# A nanobody interface with kinesin light chain from Triparma

The target was kinesin light chain from Triparma, possibly a single domain of it: MGYNELRSCKGKRGRVRNRLHVREAFGEENVVTLNTLNQLGCRLQENGELEESRKVKERCLAGQERVLGEDHKDTLATVMNLGAVYHELEDYEKALEYYERALKGYEKTLGRTHPSTLDTVMNIATVYMDGLKDFGKAE

The starting nanobody, numbered sequentially like the target rather than by an antibody scheme, was: EVQLVESGGGLVQAGGSLRLFCAASGFTFSSYSIAWLRQAPGKRREWVALILINGSTYYADSVKDRFTISRDNAKNTVSLQMNSLKPEDTAIYFCARWASSRSLLWGQGTQVTVSS

The predicted pose of the binder on its target:
């Protein structure tokens, strides 16, 4: 795959295919496709193509939920990244929705003091601070 | 009408304690995550504490172990217990929730002044 860059740094296609078979493989939503969607979404975000990144990451998230489950670390990372994309789009309500979902999952799977959990808390705090940026001047 | 009103501020000596309250009308706190923020004169706004819908709480490093955020769903209030206060805690304190995708809802704030 030309864009099979790593979300999880994995290159094991065959063994991953066996897990997909067990978890009800879904055409475009198999693990290879999901890794490709994740990488595309990240590249779109880096290039400033935020709406396209959002669409791709939402598609990636839907597949990860079906294949890996809601609390899988790759699923939660995509949830957090969608929060960040919505944050950059200045859709702060949606950003908080995704960040709080990610935070709940990280608290459950990694604990309250884990770096991923604390990073998510800082992102939530930043949304509140951005929302208070000004009465007199938008940035 | 949807409103937030902060109260409980005042003048306190260093090392003392103070409890702030945030009262809501027109909505139920249990359905929202709530933040306490503060702004000292001439300083940038900073976050202080968060309480999430599920009840989880988080604190800025500068207030960790000294401040406690809590929610009383029956009274529809959020409070901030502030212990071991320092002059650096002097600020206007705000409670906030999101009102829409592009705005916060907050009150007028309550002044906390910590004297040496």
């Amino acid at each position: 795959m030309g864009y099979n860059e790593l979300r999880s740094c994995k290159g094991k296609r065959g063994r991953v295919r066996n897990r997909l078979h067990v978890r009800e493989a879904f055409g475009e939503e198999n693990v290879v496709t999901l890794n490709t969607l994740n990488q595309l979404g990240c590249r779109l975000q880096e290039n400033g193509e935020l709406e396209e990144s959002r669409k791709v990451k939402e598609r990636c998230l839907a597949g990860q939920e079906r294949v890996l489950g809601e609390d899988h670390k790759d699923t939660l990372a995509t949830v957090m990244n969608l929060g960040a994309v919505y944050h950059e789009l200045e859709d702060y309500e949606k950003a908080l929705e995704y960040y709080e979902r990610a935070l709940k999952g990280y608290e459950k799977t990694l604990g309250r003091t884990h770096p991923s959990t604390l990073d998510t808390v800082m992102n939530i705090a930043t949304v509140y601070m951005d929302g208070l940026k000004d009465f007199g001047k938008a940035e | 009408e949807v409103q937030l009103v902060e109260s409980g501020g005042g003048l306190v000596q260093a090392g003392g304690s103070l409890r702030l309250f945030c009262a809501a009308s027109g909505f139920t706190f249990s359905s929202y995550s709530i933040a306490w923020l503060r702004q000292a004169p001439g300083k940038r706004r900073e976050w202080v504490a968060l309480i999430l819908i599920n009840g989880s709480t988080y604190y800025a490093d500068s207030v960790k172990d000294r401040f406690t955020i809590s929610r009383d769903n029956a009274k529809n209030t959020v409070s901030l217990q502030m212990n071991s206060l320092k002059p650096e805690d002097t600020a206007i304190y705000f409670c906030a929730r999101w009102a829409s995708s592009r705005s916060l809802l907050w009150g007028q704030g309550t002044q906390v002044t910590v004297s040496s």

Nothing was tested at the bench, and all structures and effects on binding are model predictions.

## CDR1 and the other binding loops

The first round changed the binder's Ser33 to Arg and Leu104 to Gly. Ser33, in CDR1, hydrogen-bonded to the target's Glu100 and, through the backbone, to Tyr128; Leu104, in CDR3, lay against target Tyr128, Gly131 and Leu132. With these edits, binding was predicted to persist essentially unchanged, and neither was kept. Arg33 formed a salt bridge with target Glu100, but Gly104 gave up the leucine's packing, and binder Asn54 and Ser56 lost their hydrogen bonds to target Glu107. Gains and losses may have cancelled.

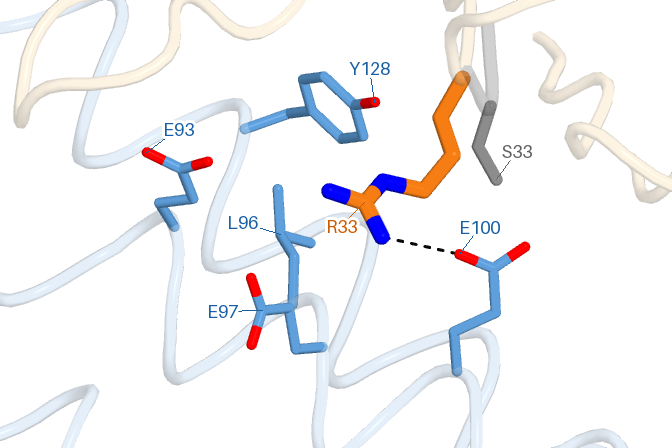
Binder Ser33 to Arg near target Leu96, Glu100 and Tyr128, with the old side chain gray, the new one orange and target residues blue. Throughout, dashed lines are the polar contacts of just the one model drawn; the text follows the consensus of the predictions, so the two can differ.

The next round revisited the same serine with Ser33 to Met, adding Ser100 to Asp at a CDR3 position that only grazed target Glu93. The variant was predicted to enhance affinity and became the working design. Met33 packed against target Glu100 and Ile124 and retained the backbone bond to Tyr128, while Asp100 remained peripheral. The longer, nonpolar methionine plausibly filled space that serine could not, although the edits were not separated.

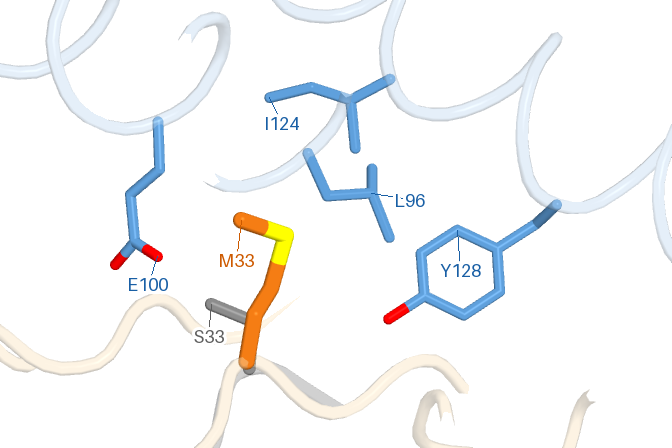
Binder Ser33 to Met beside target Leu96, Glu100, Ile124 and Tyr128.

Ala35 to Trp in CDR1 was then combined with Leu52 to Arg in CDR2. The alanine rested on target Tyr128, and the leucine on target Glu100 and Leu103. The modelled interaction lost a great deal of strength against the working design, and the pair was discarded. No reliable binding arrangement emerged. Tryptophan may have been too large for the space beside Tyr128, and arginine brought charge to a partly hydrophobic contact.

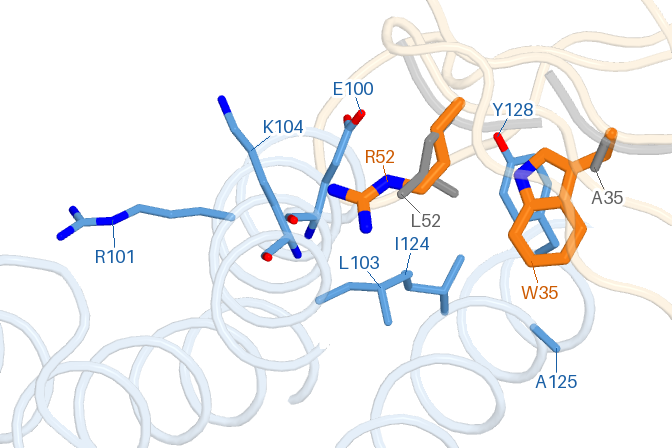
Binder Ala35 to Trp and Leu52 to Arg, overlaid on the working design's pose near target Glu100, Leu103 and Tyr128.

## The aromatic and aliphatic contacts

The fourth round made Tyr58 to Phe and Asp100 to Trp. Tyr58, in CDR2, touched target Leu103, Arg112, Thr117 and Val121 and hydrogen-bonded to Glu107, whereas Asp100 only brushed target Glu93. Owing to these edits, the predicted complex weakened sharply, and both were dropped. The binder could not be placed with confidence. Removing the tyrosine hydroxyl may have cost an anchor, but the bulky Trp100 could also have been responsible.

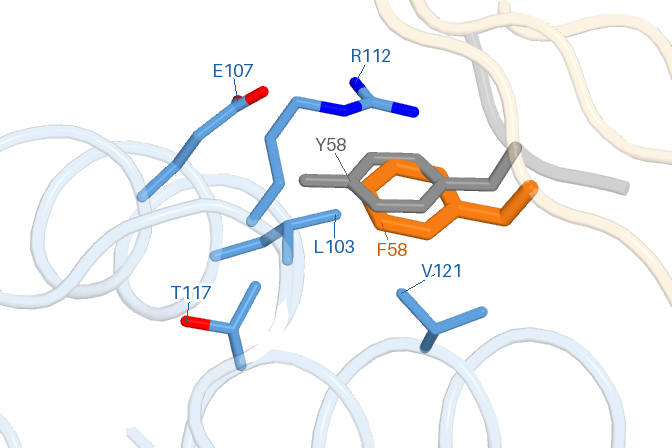
Binder Tyr58 to Phe among target Leu103, Glu107, Arg112 and Val121.

Leu52 to Lys followed, with Trp98 to Met. Leu52 lay against target Glu100 and Leu103, and Trp98, in CDR3, spanned target Tyr92, Leu96, Val127, Tyr128 and Gly131. The outcome was a predicted loss of binding, so the working design stood. The nanobody docked differently, with Met98 on target Met122 and Lys52 just reaching Thr113 and Leu118. Altering two separate contact patches at once may have destabilized the earlier arrangement.

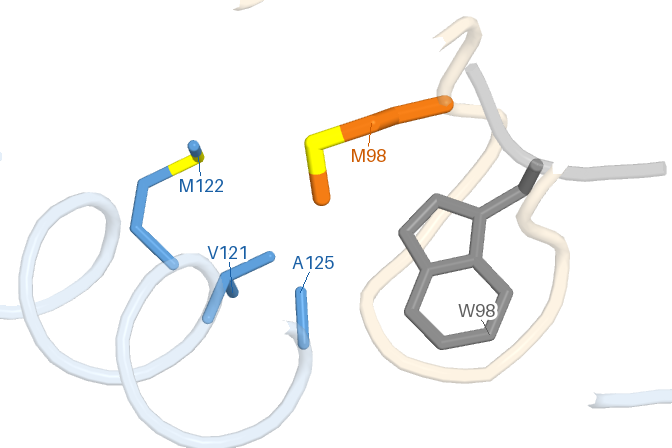
Binder Trp98 to Met near target Val121, Met122 and Ala125, with the old binder superimposed on the variant.

The sixth round changed Ile34 to Thr, at a CDR1 position marginally touching target Tyr128, and Leu104 to His, where the leucine packed on target Tyr128 and Leu132. With both applied, binding was expected to weaken, and they were set aside. The docking was too uncertain to assign contacts. Polar histidine may suit this hydrophobic patch poorly, or threonine may have disturbed the nanobody's core, into which this position usually points.

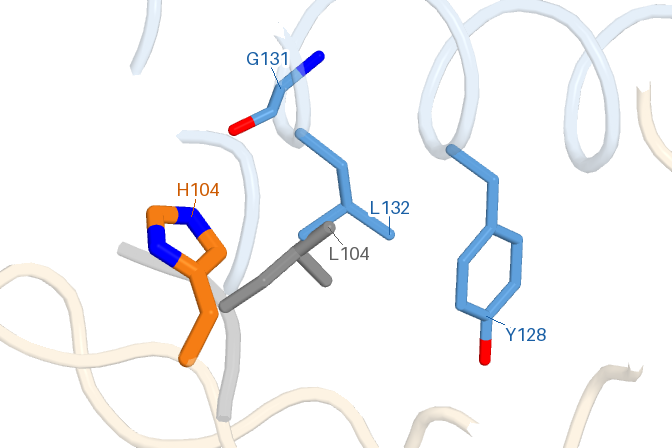
Binder Leu104 to His beside target Tyr128, Gly131 and Leu132.

## CDR2 and CDR3 along the target's helices

Ile53 to Thr was paired with Ser103 to Gly. Ile53, in CDR2, packed on target Glu100 and made a backbone hydrogen bond to it; Ser103, in CDR3, had no consistent partner. This variant was classed as affinity-enhancing by the model and was carried forward. Thr53 kept those contacts and added hydrogen bonds to target Glu100 and Lys104, and Met33 reached target Leu96. A hydroxyl probably suited these charged neighbours better than a hydrocarbon did. Gly103 still made no steady contact, but some CDR3 contacts were lost, so it may have affected the loop's shape.

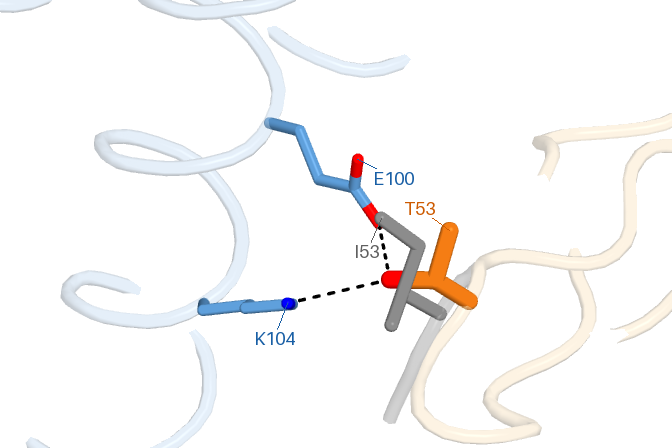
Binder Ile53 to Thr next to target Glu100 and Lys104.

Next came Tyr58 to Leu and Leu104 to Ile. The tyrosine still bonded to target Glu107 and lay among Leu103, Arg112, Thr117 and Val121, while the leucine covered target Tyr128, Gly131 and Leu132. The computed interaction fell far below that of the working design, and neither edit survived. No dependable pose was found. Losing both ring and hydroxyl at position 58 seemed a likelier cause than the conservative exchange at 104.

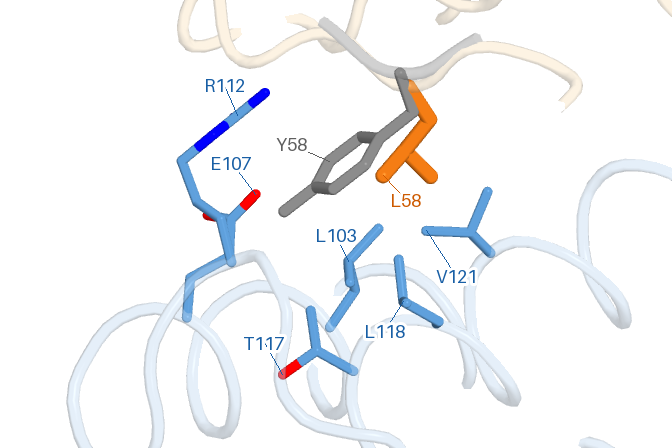
Binder Tyr58 to Leu, overlaid on the working design's pose near target Leu103, Glu107, Arg112 and Val121.

The ninth round introduced Ala35 to Ser, against target Tyr128, and Asp100 to Glu, where the aspartate sat near the like charge of target Glu93. The predicted complex held about as before, and the edits were not adopted. Ser35 preserved the Tyr128 contact, presumably because it is also small. The binder's new glutamate gained packing and a backbone hydrogen bond with target Glu93, but the charges still clashed.

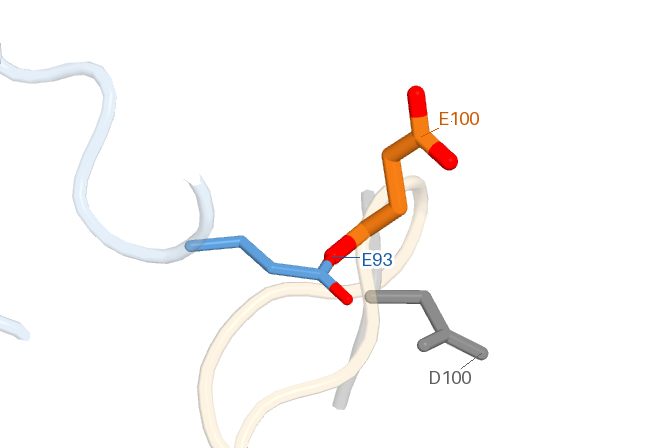
Binder Asp100 to Glu beside target Glu93.

Leu52 to Arg and Tyr58 to Phe were then tried together, replacing the leucine on target Glu100 and Leu103 and the tyrosine bonded to target Glu107. The outcome was a large predicted loss of binding, and the variant was rejected. Arg52 formed salt bridges with both glutamates, and Phe58 kept much of the ring's packing. However, the hydrogen bond from position 58 disappeared, as did those from Thr53 to target Glu100. The salt bridges apparently could not compensate for the disrupted network.

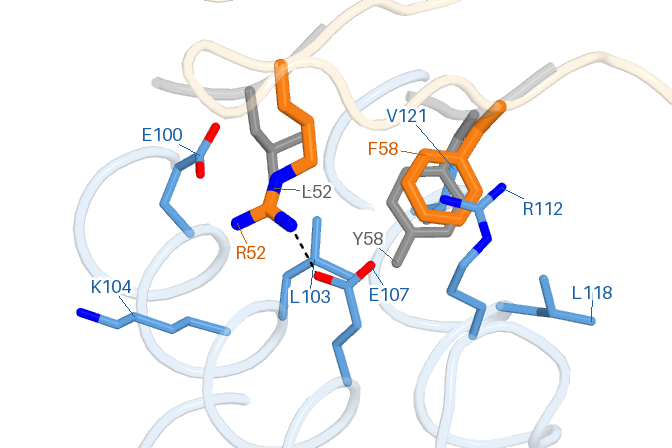
Binder Leu52 to Arg and Tyr58 to Phe near target Glu100, Leu103, Glu107 and Arg112.

The following round changed Leu52 to Phe, again beside target Glu100 and Leu103, and Thr57 to Pro, where CDR2 made a backbone hydrogen bond to target Arg112. With these substitutions, predicted binding stayed roughly level, and the working design was retained. Phe52 extended to target Lys104 and Glu107, and Pro57 preserved the backbone bond. The broader packing may have been offset by the loss of Thr53's hydrogen bonds to target Glu100.

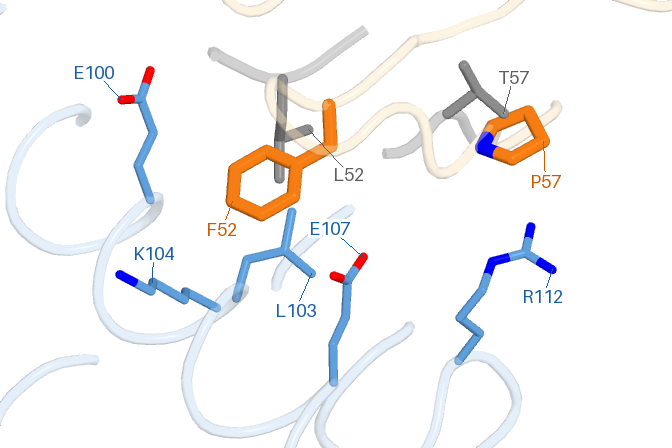
Binder Leu52 to Phe and Thr57 to Pro near target Glu100, Leu103, Glu107 and Arg112.

## CDR3 and the centre of the interface

The twelfth round made two CDR3 edits, Trp98 to Pro and Arg102 to Lys. Trp98 now touched target Tyr92, Glu93, Leu96 and Gly131, and Arg102 had no stable contact. The variant was predicted to be strongly affinity-enhancing and became the working design. Pro98 rested on target Glu93 and Leu96, while Lys102 packed on target Asp91 and formed backbone-to-backbone hydrogen bonds with Tyr92 and Glu93. Binder Leu104 also reached target Tyr92, and Leu50 reached Tyr128. Proline may have set the loop in a shape that allowed this pairing, though neither edit was tested alone.

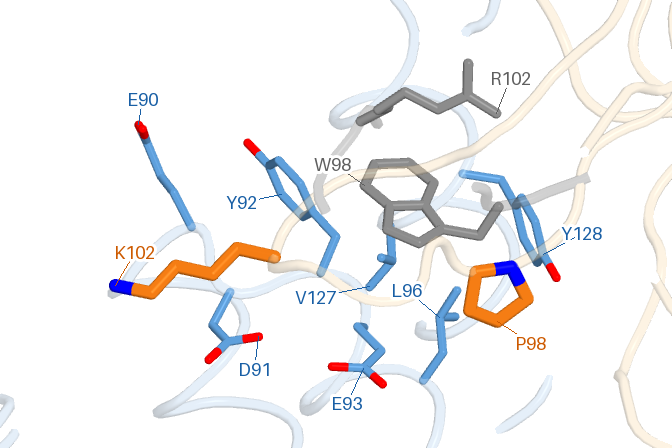
Binder Trp98 to Pro and Arg102 to Lys near target Asp91, Tyr92, Glu93 and Leu96.

Leu50 to Ile and Leu104 to Ile came next. Leu50, in CDR2, touched target Ile124 and Tyr128, and Leu104 touched target Tyr92, Tyr128, Gly131 and Leu132. The modelled interaction kept about the strength of the working design, which remained in place. Ile50 lost the Tyr128 contact, while Ile104 retained all of the leucine's partners. This tolerance further implicated Tyr58 to Leu in the eighth round.

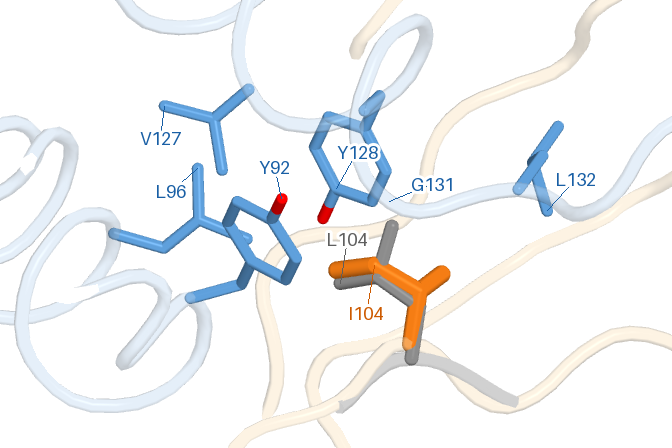
Binder Leu104 to Ile among target Tyr92, Tyr128, Gly131 and Leu132.

Ala35 to Ser, on target Tyr128, was repeated with Leu105 to Phe, at a CDR3 position lacking a steady partner. The complex was predicted to stay much as it was, and neither edit was taken up. Ser35 again met Tyr128, and Phe105 reached target Ala138, a contact probably too peripheral to matter much.

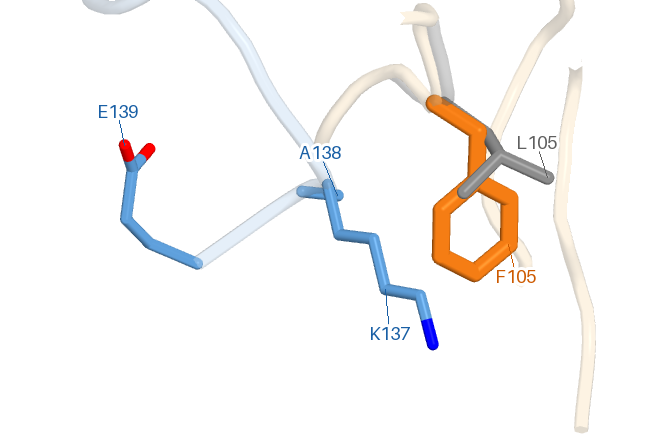
Binder Leu105 to Phe near target Lys137, Ala138 and Glu139.

Another round combined Met33 to Ser with Thr53 to Val. Met33 packed on target Leu96, Glu100 and Ile124, and Thr53 hydrogen-bonded to target Glu100 and Lys104. The predicted outcome was weaker binding, and both edits were abandoned. Ser33 made only a hydrogen bond to Glu100, and Val53, shaped like threonine but without its hydroxyl, held no steady contact. This supported a joint role for methionine packing and threonine hydrogen bonding.

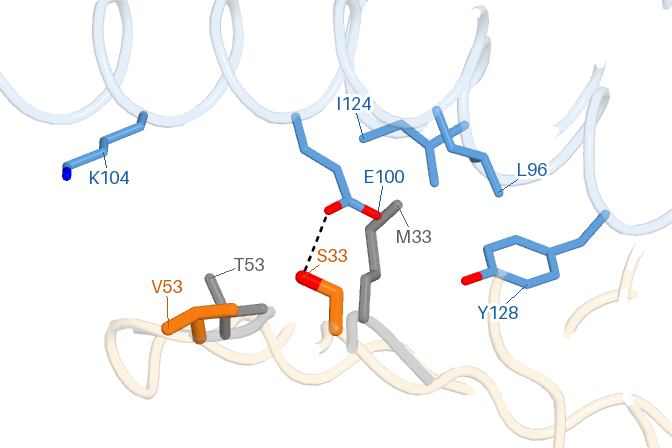
Binder Met33 to Ser and Thr53 to Val near target Leu96, Glu100, Lys104 and Ile124.

Ser101 to Arg was tested with Lys102 to Ile. Ser101 only skimmed target Glu93, while Lys102 touched target Asp91 and paired with the backbone of Tyr92 and Glu93. When both were applied, binding was expected to weaken greatly, and they were not retained. Arg101 found no lasting partner, Ile102 merely grazed target Phe135, and Leu104 lost target Tyr92. The loop appeared to have shifted, showing how backbone bonds can depend on side-chain choice.

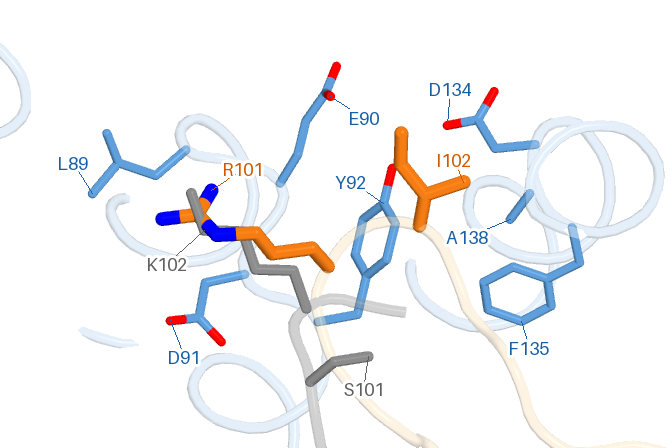
Binder Ser101 to Arg and Lys102 to Ile near target Asp91, Tyr92 and Phe135, with the old binder superimposed on the variant.

## What the target asks of a binder

The best design, from the twelfth round, carried Met33, Thr53, Pro98, Asp100, Lys102 and Gly103. It had a confidently modelled interface and was predicted to bind far better than the start.

Its sequence was: EVQLVESGGGLVQAGGSLRLFCAASGFTFSSYMIAWLRQAPGKRREWVALILTNGSTYYADSVKDRFTISRDNAKNTVSLQMNSLKPEDTAIYFCARPADSKGLLWGQGTQVTVSS

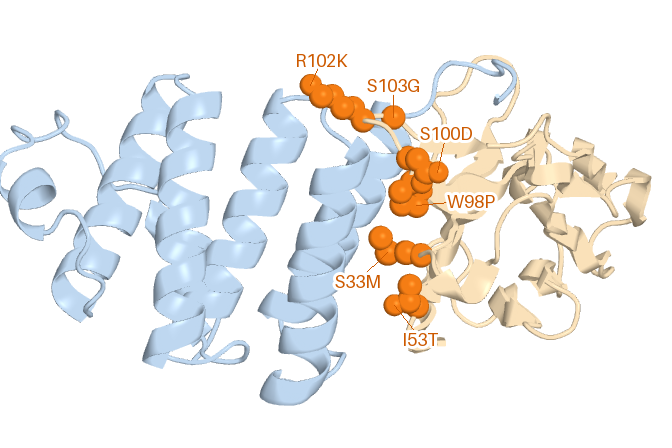
The final complex, with the target pale blue, the binder pale orange and side chains differing from the start as orange spheres.

The predictions favored nonpolar cover for the target's surface from Val121 to Leu132, supplied by binder Met33, Leu50 and Leu or Ile at 104, together with the unedited framework residues Leu37, Trp47 and Trp106. Beside target Tyr128, they favored a small residue, Ala or Ser, at binder position 35. Along target Glu100, Lys104 and Glu107, they favored neutral hydrogen-bonding side chains, notably Thr53 and Tyr58, with a hydrophobic Leu or Phe at 52. In CDR3, they favored Pro98 with Lys102, which accompanied backbone pairing with target Tyr92 and Glu93.

Because edits always came in pairs, the cautions remain inferences. The predictions argued against replacing Tyr58, placing a positive charge at 52, introducing tryptophan at 35 or 100, putting histidine at 104, or disturbing the loop at 101 and 102. New salt bridges to the target's glutamates brought no predicted gain when existing hydrogen bonds were lost alongside them.